Substitutions in a minibinder against a YpoC family protein

The binder covers a mostly helical surface of a YpoC family protein from Bacillaceae, where aromatic and histidine side chains lie among arginines and acidic residues. Every structure and outcome here is computed, so what is said of binding reflects interface scoring and not experiment.

Target sequence: MMQYIAIPDLFFRRPFFGNGERKVRYDETTAFTEIMRHAYFVYDIAAVQLVELYKPWENPEEAISAVLSLWKEAKQEIALLLRQRKRREAEGPMIHFTAHFLSVLHWMNGVGISSLQDMDQNMWHLPVKPINVGERILFILDGPSHYHSFIQLSELYEEAEKQFLKQMVVKKTRLKRKKTSPL

Starting binder, 67 residues: PPSPAEREARALLREIARLGGMDPEAYVAIFPLDEASEEDREDYAEDARRYLDLTRRYGLRPSSLAA

At the outset, the binder's third helix runs across the target's F139, H146 and H148, its second helix meets Y147 and H148, and its tail reaches E155. Each step changes the working design, the best so far, and all substitutions are in the binder.

1. D43F+Y58F is superior to the start by the score and becomes the working design. Both positions are in the third helix. D43 forms a salt bridge with the target's R87, whereas F43 lies against R87 and H146, flat groups that suit an aromatic ring. F58 touches the target's N132 and E135 just as the tyrosine does, and the binder's D47 gains a hydrogen bond to the backbone of target Y147. This step alone cannot divide the credit.

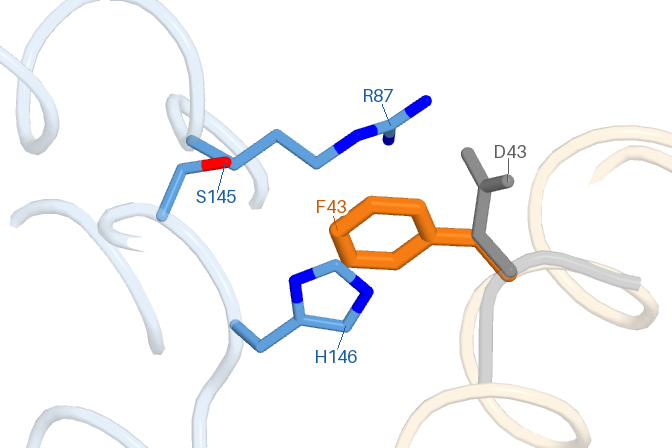
D43F, with the old side chain in gray, the new one in orange and the target's R87, S145 and H146 in blue. Here and below, any dashes link polar atoms that lie close in one sampled model; the discussion ignores those that don't recur across predictions.

2. With L54F, the design is superior by the score, and the substitution is kept. In the third helix, leucine contacts the target's F139 and Q152; phenylalanine keeps F139 and trades Q152 for E135 and R136. The broader ring may cover this patch well, but other contacts shift too, including a new hydrogen bond from the binder's E46 to the target's H146.

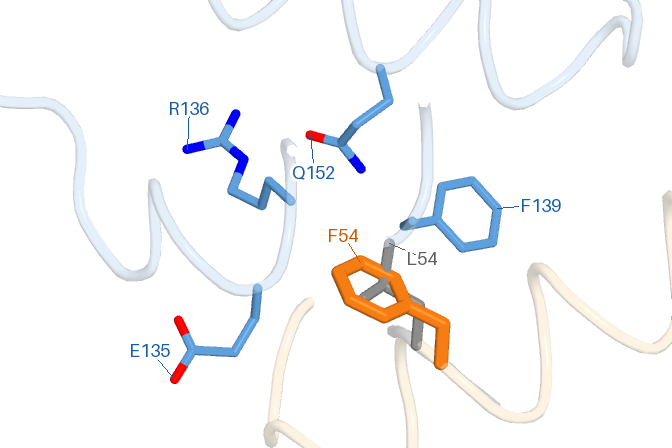
L54F beside the target's E135, R136, F139 and Q152.

3. F54Y is far inferior by the score, so F54 stays. Phenylalanine rests against the target's E135, R136 and F139, but the tyrosine variant cannot be placed reliably on the target, leaving no new contacts to compare. Perhaps the site has no room or partner for the added hydroxyl.

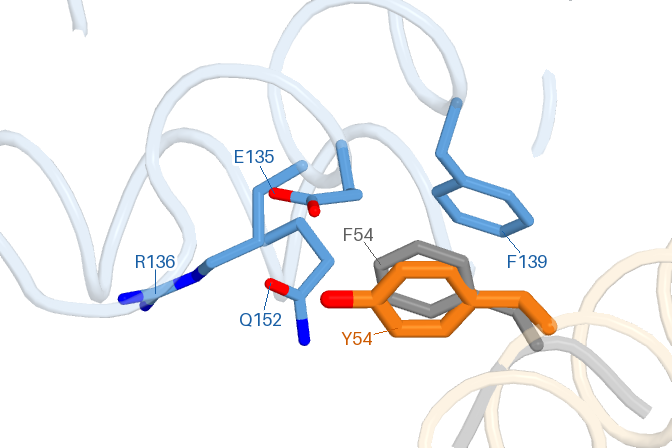
F54Y with target residues E135, R136, F139 and Q152.

4. F58V comes out about level with the working design and is not adopted. Valine touches the target's E135 as phenylalanine does, while the binder's I30 loses contact with target Y147. This part of the third helix appears not to need a ring.

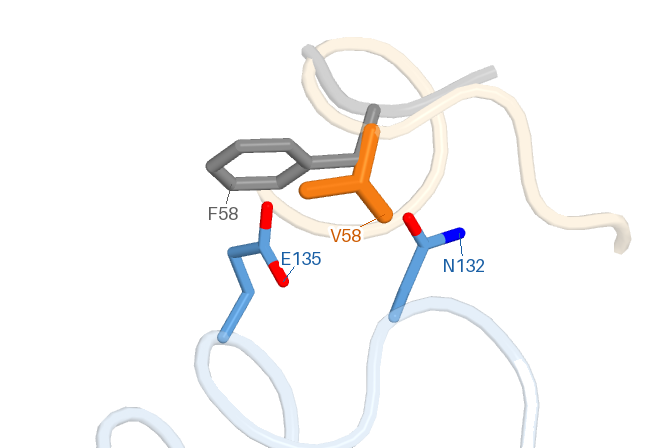
F58V near the target's N132 and E135.

5. L65F, in the tail, is far inferior by the score and is dropped. Leucine lies along the target's S154, E155 and E158, but phenylalanine reaches only E155, and the binder's S63 no longer nestles against that glutamate. The rigid ring probably keeps the tail from settling along the target helix.

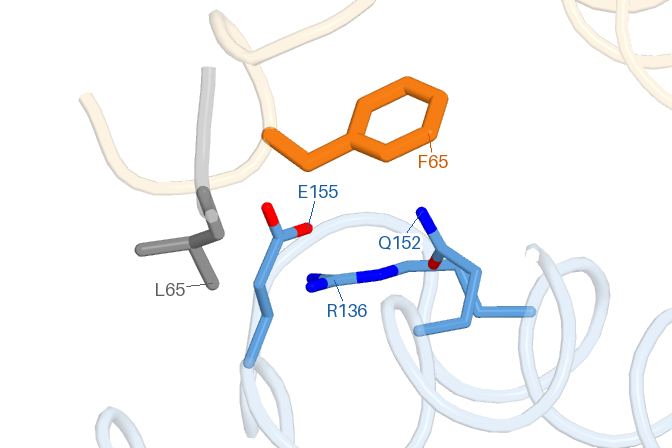
L65F, with the old binder laid onto the new pose, near the target's R136, Q152 and E155.

6. By the score, Y51V+F54Y is far inferior, and neither substitution is kept. V51, in the third helix, retains the tyrosine's contacts with the target's F139 and H148. Y54 still meets F139 but leaves the target's E135 and R136 for L138. Hydrogen bonds from binder E46 to target H146 and from binder S63 to target E155 disappear. Since F54Y is very costly alone, the result says little about valine at 51.

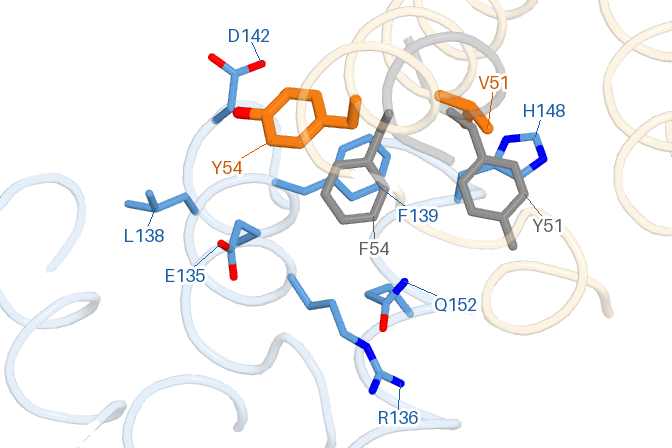
Y51V+F54Y among target residues including E135, R136, L138, F139 and H148.

7. P32G is superior by the score and joins the working design. In the loop after the second helix, proline simply leans on the target's R85. With glycine, the backbones of both G32 and F31 hydrogen-bond to that arginine, and the binder's D40 comes against it too. Removing the proline ring plausibly frees the loop to turn its carbonyls toward the guanidinium group. Elsewhere, binder I16 picks up target H148, while binder I30 lets go of target Y147.

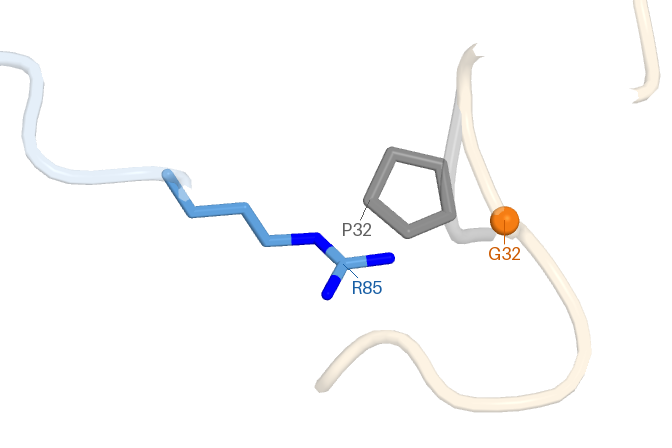
P32G next to the target's R85.

8. F54I proves inferior by the score and is set aside. Isoleucine holds on to the target's R136 and F139 but misses E135, and a new hydrogen bond from binder Y51 to target E155 does not rescue the design. Branching at the beta carbon may sit awkwardly at this helical position.

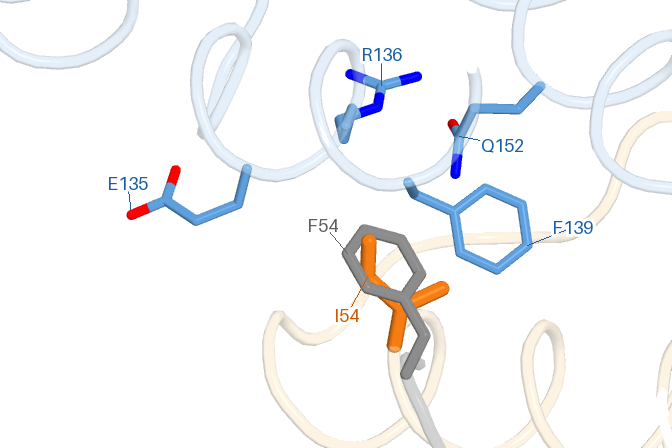
F54I alongside the target's E135, R136, F139 and Q152.

9. F43D, which restores the starting residue, is inferior by the score, so F43 remains. Aspartate recovers its salt bridge with the target's R87 but gives up H146. The binder's D40 loses its own bridge to R87, and R50 replaces E46 as a hydrogen-bond partner of target H146. With position 43 now isolated, a ring spanning R87 and H146 seems preferable to another carboxylate, which may compete with D40 for the arginine.

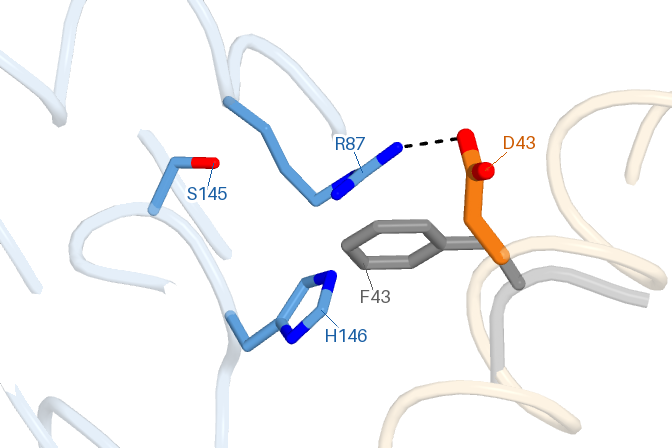
F43D with the target's R87, S145 and H146.

10. F54L, also a return to the starting residue, leaves the score about unchanged, and the working design keeps F54. Leucine contacts the target's R136 and F139 without E135, just as isoleucine does, so losing E135 cannot by itself explain step 8. The advantage of phenylalanine in step 2 is not evident now that G32 is present. New contacts from binder Y51 to target I151 and E155 might compensate, though the contacts do not settle the matter.

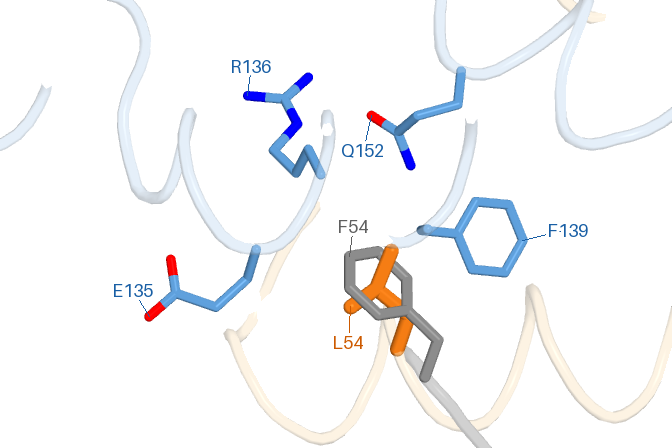
F54L near target residues E135, R136, F139 and Q152.

11. The pair L33V+L60H is inferior by the score and is not carried forward. Both are loop positions, and 33 has no lasting contact with the target as either residue. L60 lies against the target's R136, whereas H60 hydrogen-bonds to E155 instead. Losing nonpolar contact with the arginine may be the cost, but an effect of V33 on its own loop cannot be excluded.

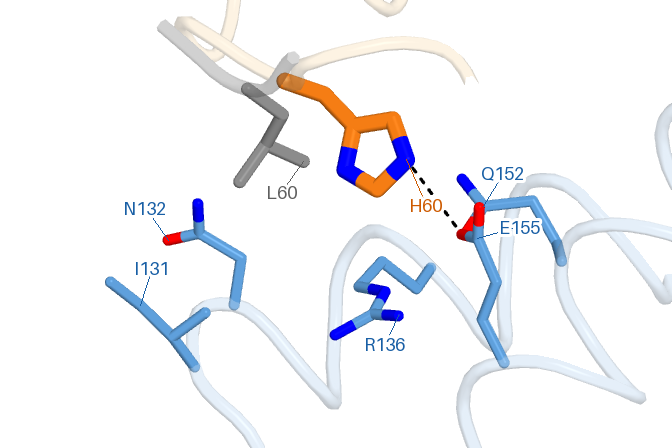
L60H amid the target's I131, N132, R136, Q152 and E155.

12. R50K+Y51L, in the middle of the third helix, is far inferior by the score and is discarded. R50 rests on the target's F139 and H146, forms a salt bridge with D142, and hydrogen-bonds to S149 and the F139 backbone. Lysine keeps only D142 and H146. L51 still touches the target's F139 and H148, though binder I16 parts from H148. An amine probably cannot reproduce the guanidinium's spread of hydrogen bonds, but the missing ring at 51 may matter as well.

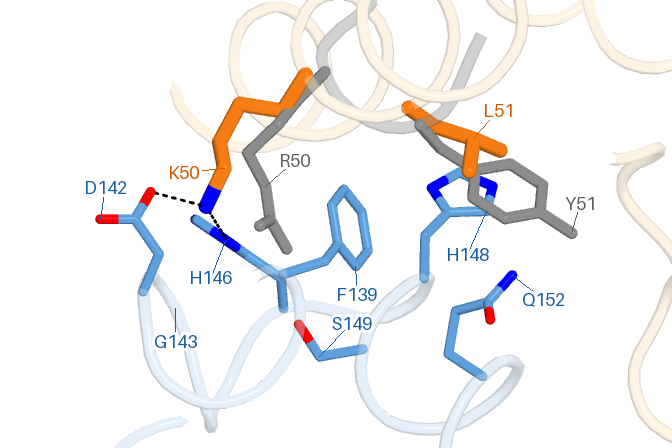
R50K+Y51L with target residues including F139, D142, H146, H148 and S149.

13. With D47E, the design is far inferior by the score, and D47 is retained. Both acids hydrogen-bond from the third helix to the target's H148 and to the backbone of Y147 and H148. Glutamate, however, no longer fits snugly against H148, and its neighbors suffer: binder E46 loses its bond to target H146, and binder R50 comes away from target F139. The extra methylene seems to preserve the acid's own bonds by displacing the helix around it.

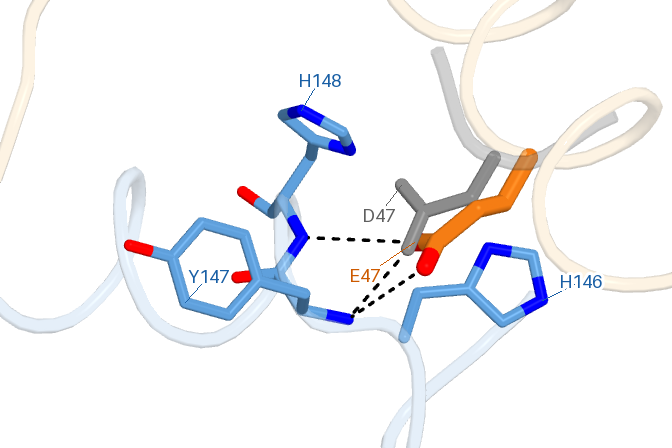
D47E beside the target's H146, Y147 and H148.

14. L60E is inferior by the score, so leucine stays. Contact with the target's R136 is lost, and glutamate finds no stable partner despite the arginine's opposite charge. Farther along the tail, L65 slips from the target's S154 and E155. Together with step 11, this suggests that a nonpolar side chain at 60 helps seat the tail.

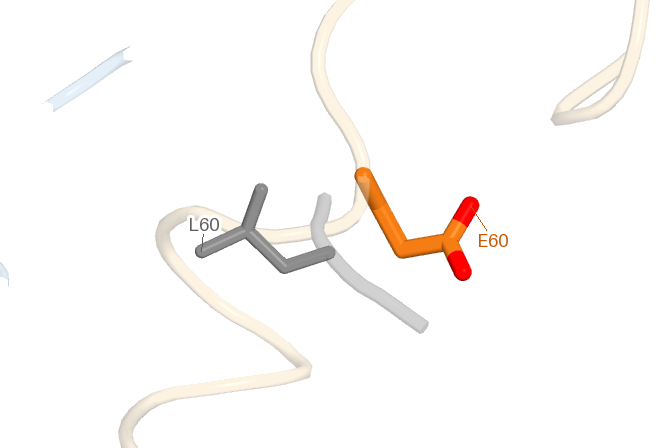
L60E, with the old binder laid onto the new pose and no target residue close enough to draw.

15. F54M scores about the same as the working design, which stays as it is. Methionine gives up the target's E135 and R136 and keeps F139. Contact with F139 is thus common to the tolerated residues at 54, but isoleucine and tyrosine can make it too, so shape and polarity presumably also count.

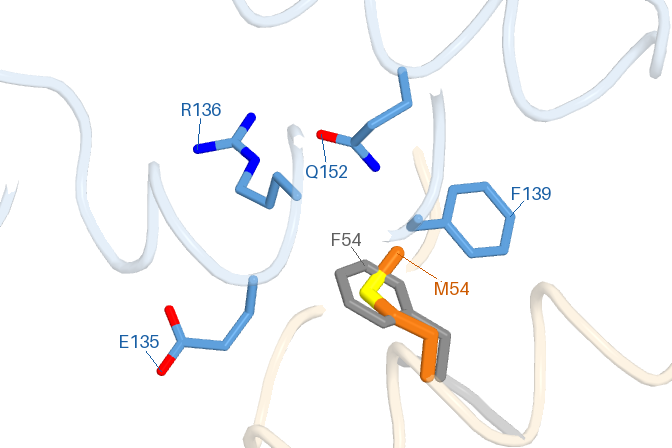
F54M with the target's E135, R136, F139 and Q152.

16. F43W+L65K is roughly even by the score and is not taken up. Tryptophan covers the target's R87 and H146 as phenylalanine does. Lysine exchanges leucine's contacts with the target's I151, S154, E155 and E158 for a salt bridge to E158. Each substitution may be harmless, or a gain from one may hide a loss from the other.

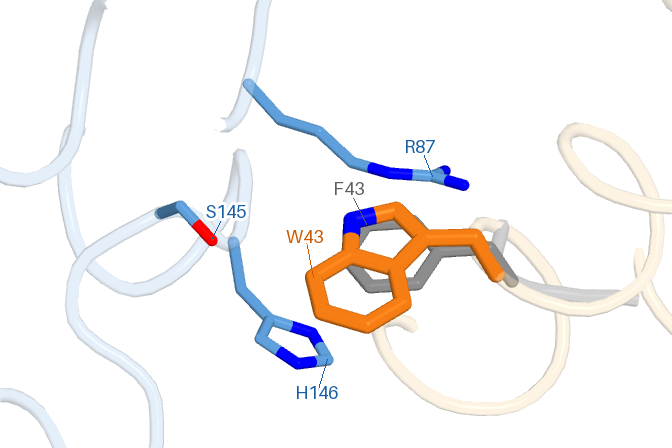
F43W next to the target's R87, S145 and H146.

The best design is the one from step 7, carrying P32G+D43F+L54F+Y58F. It is far superior to the start by the score, and its interface is predicted with confidence.

Final binder: PPSPAEREARALLREIARLGGMDPEAYVAIFGLDEASEEDREFYAEDARRYLDFTRRFGLRPSSLAA

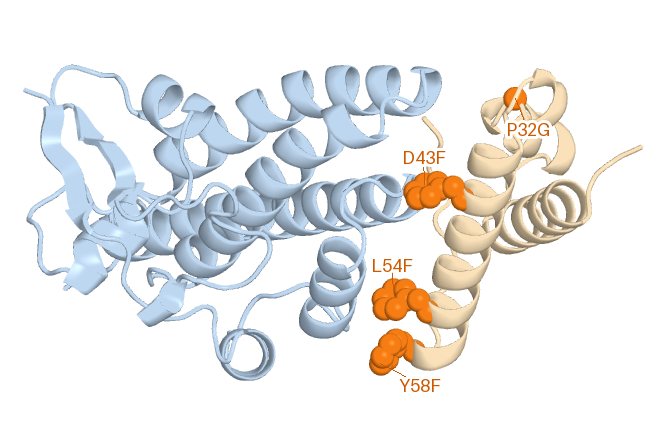
The whole final complex, with the target in pale blue, the binder in pale orange and the side chains that differ from the start as orange spheres.

The predictions favor a binder whose third helix carries the center of the interface. That means aspartate at 47, fitted to the target's Y147 and H148, with arginine at 50 linking the target's F139, D142 and S149, and tyrosine at 51 against F139 and H148. Lengthening 47 to glutamate, or changing 50 and 51 together to lysine and leucine, sharply weakens predicted binding even though the charges are conserved.

Around this center, the models favor an aromatic ring over aspartate at 43, against the target's R87 and H146, and glycine over proline at 32, where the backbone can engage target R85. Position 54 prefers a nonpolar side chain on target F139: phenylalanine, leucine and methionine are comparable in the final setting, while isoleucine and especially tyrosine are best avoided. Position 58 accepts valine as well as phenylalanine. In the tail, the predictions favor leucine over glutamate at 60, against the target's R136, and leucine over phenylalanine at 65, along the target helix from I151 to E158.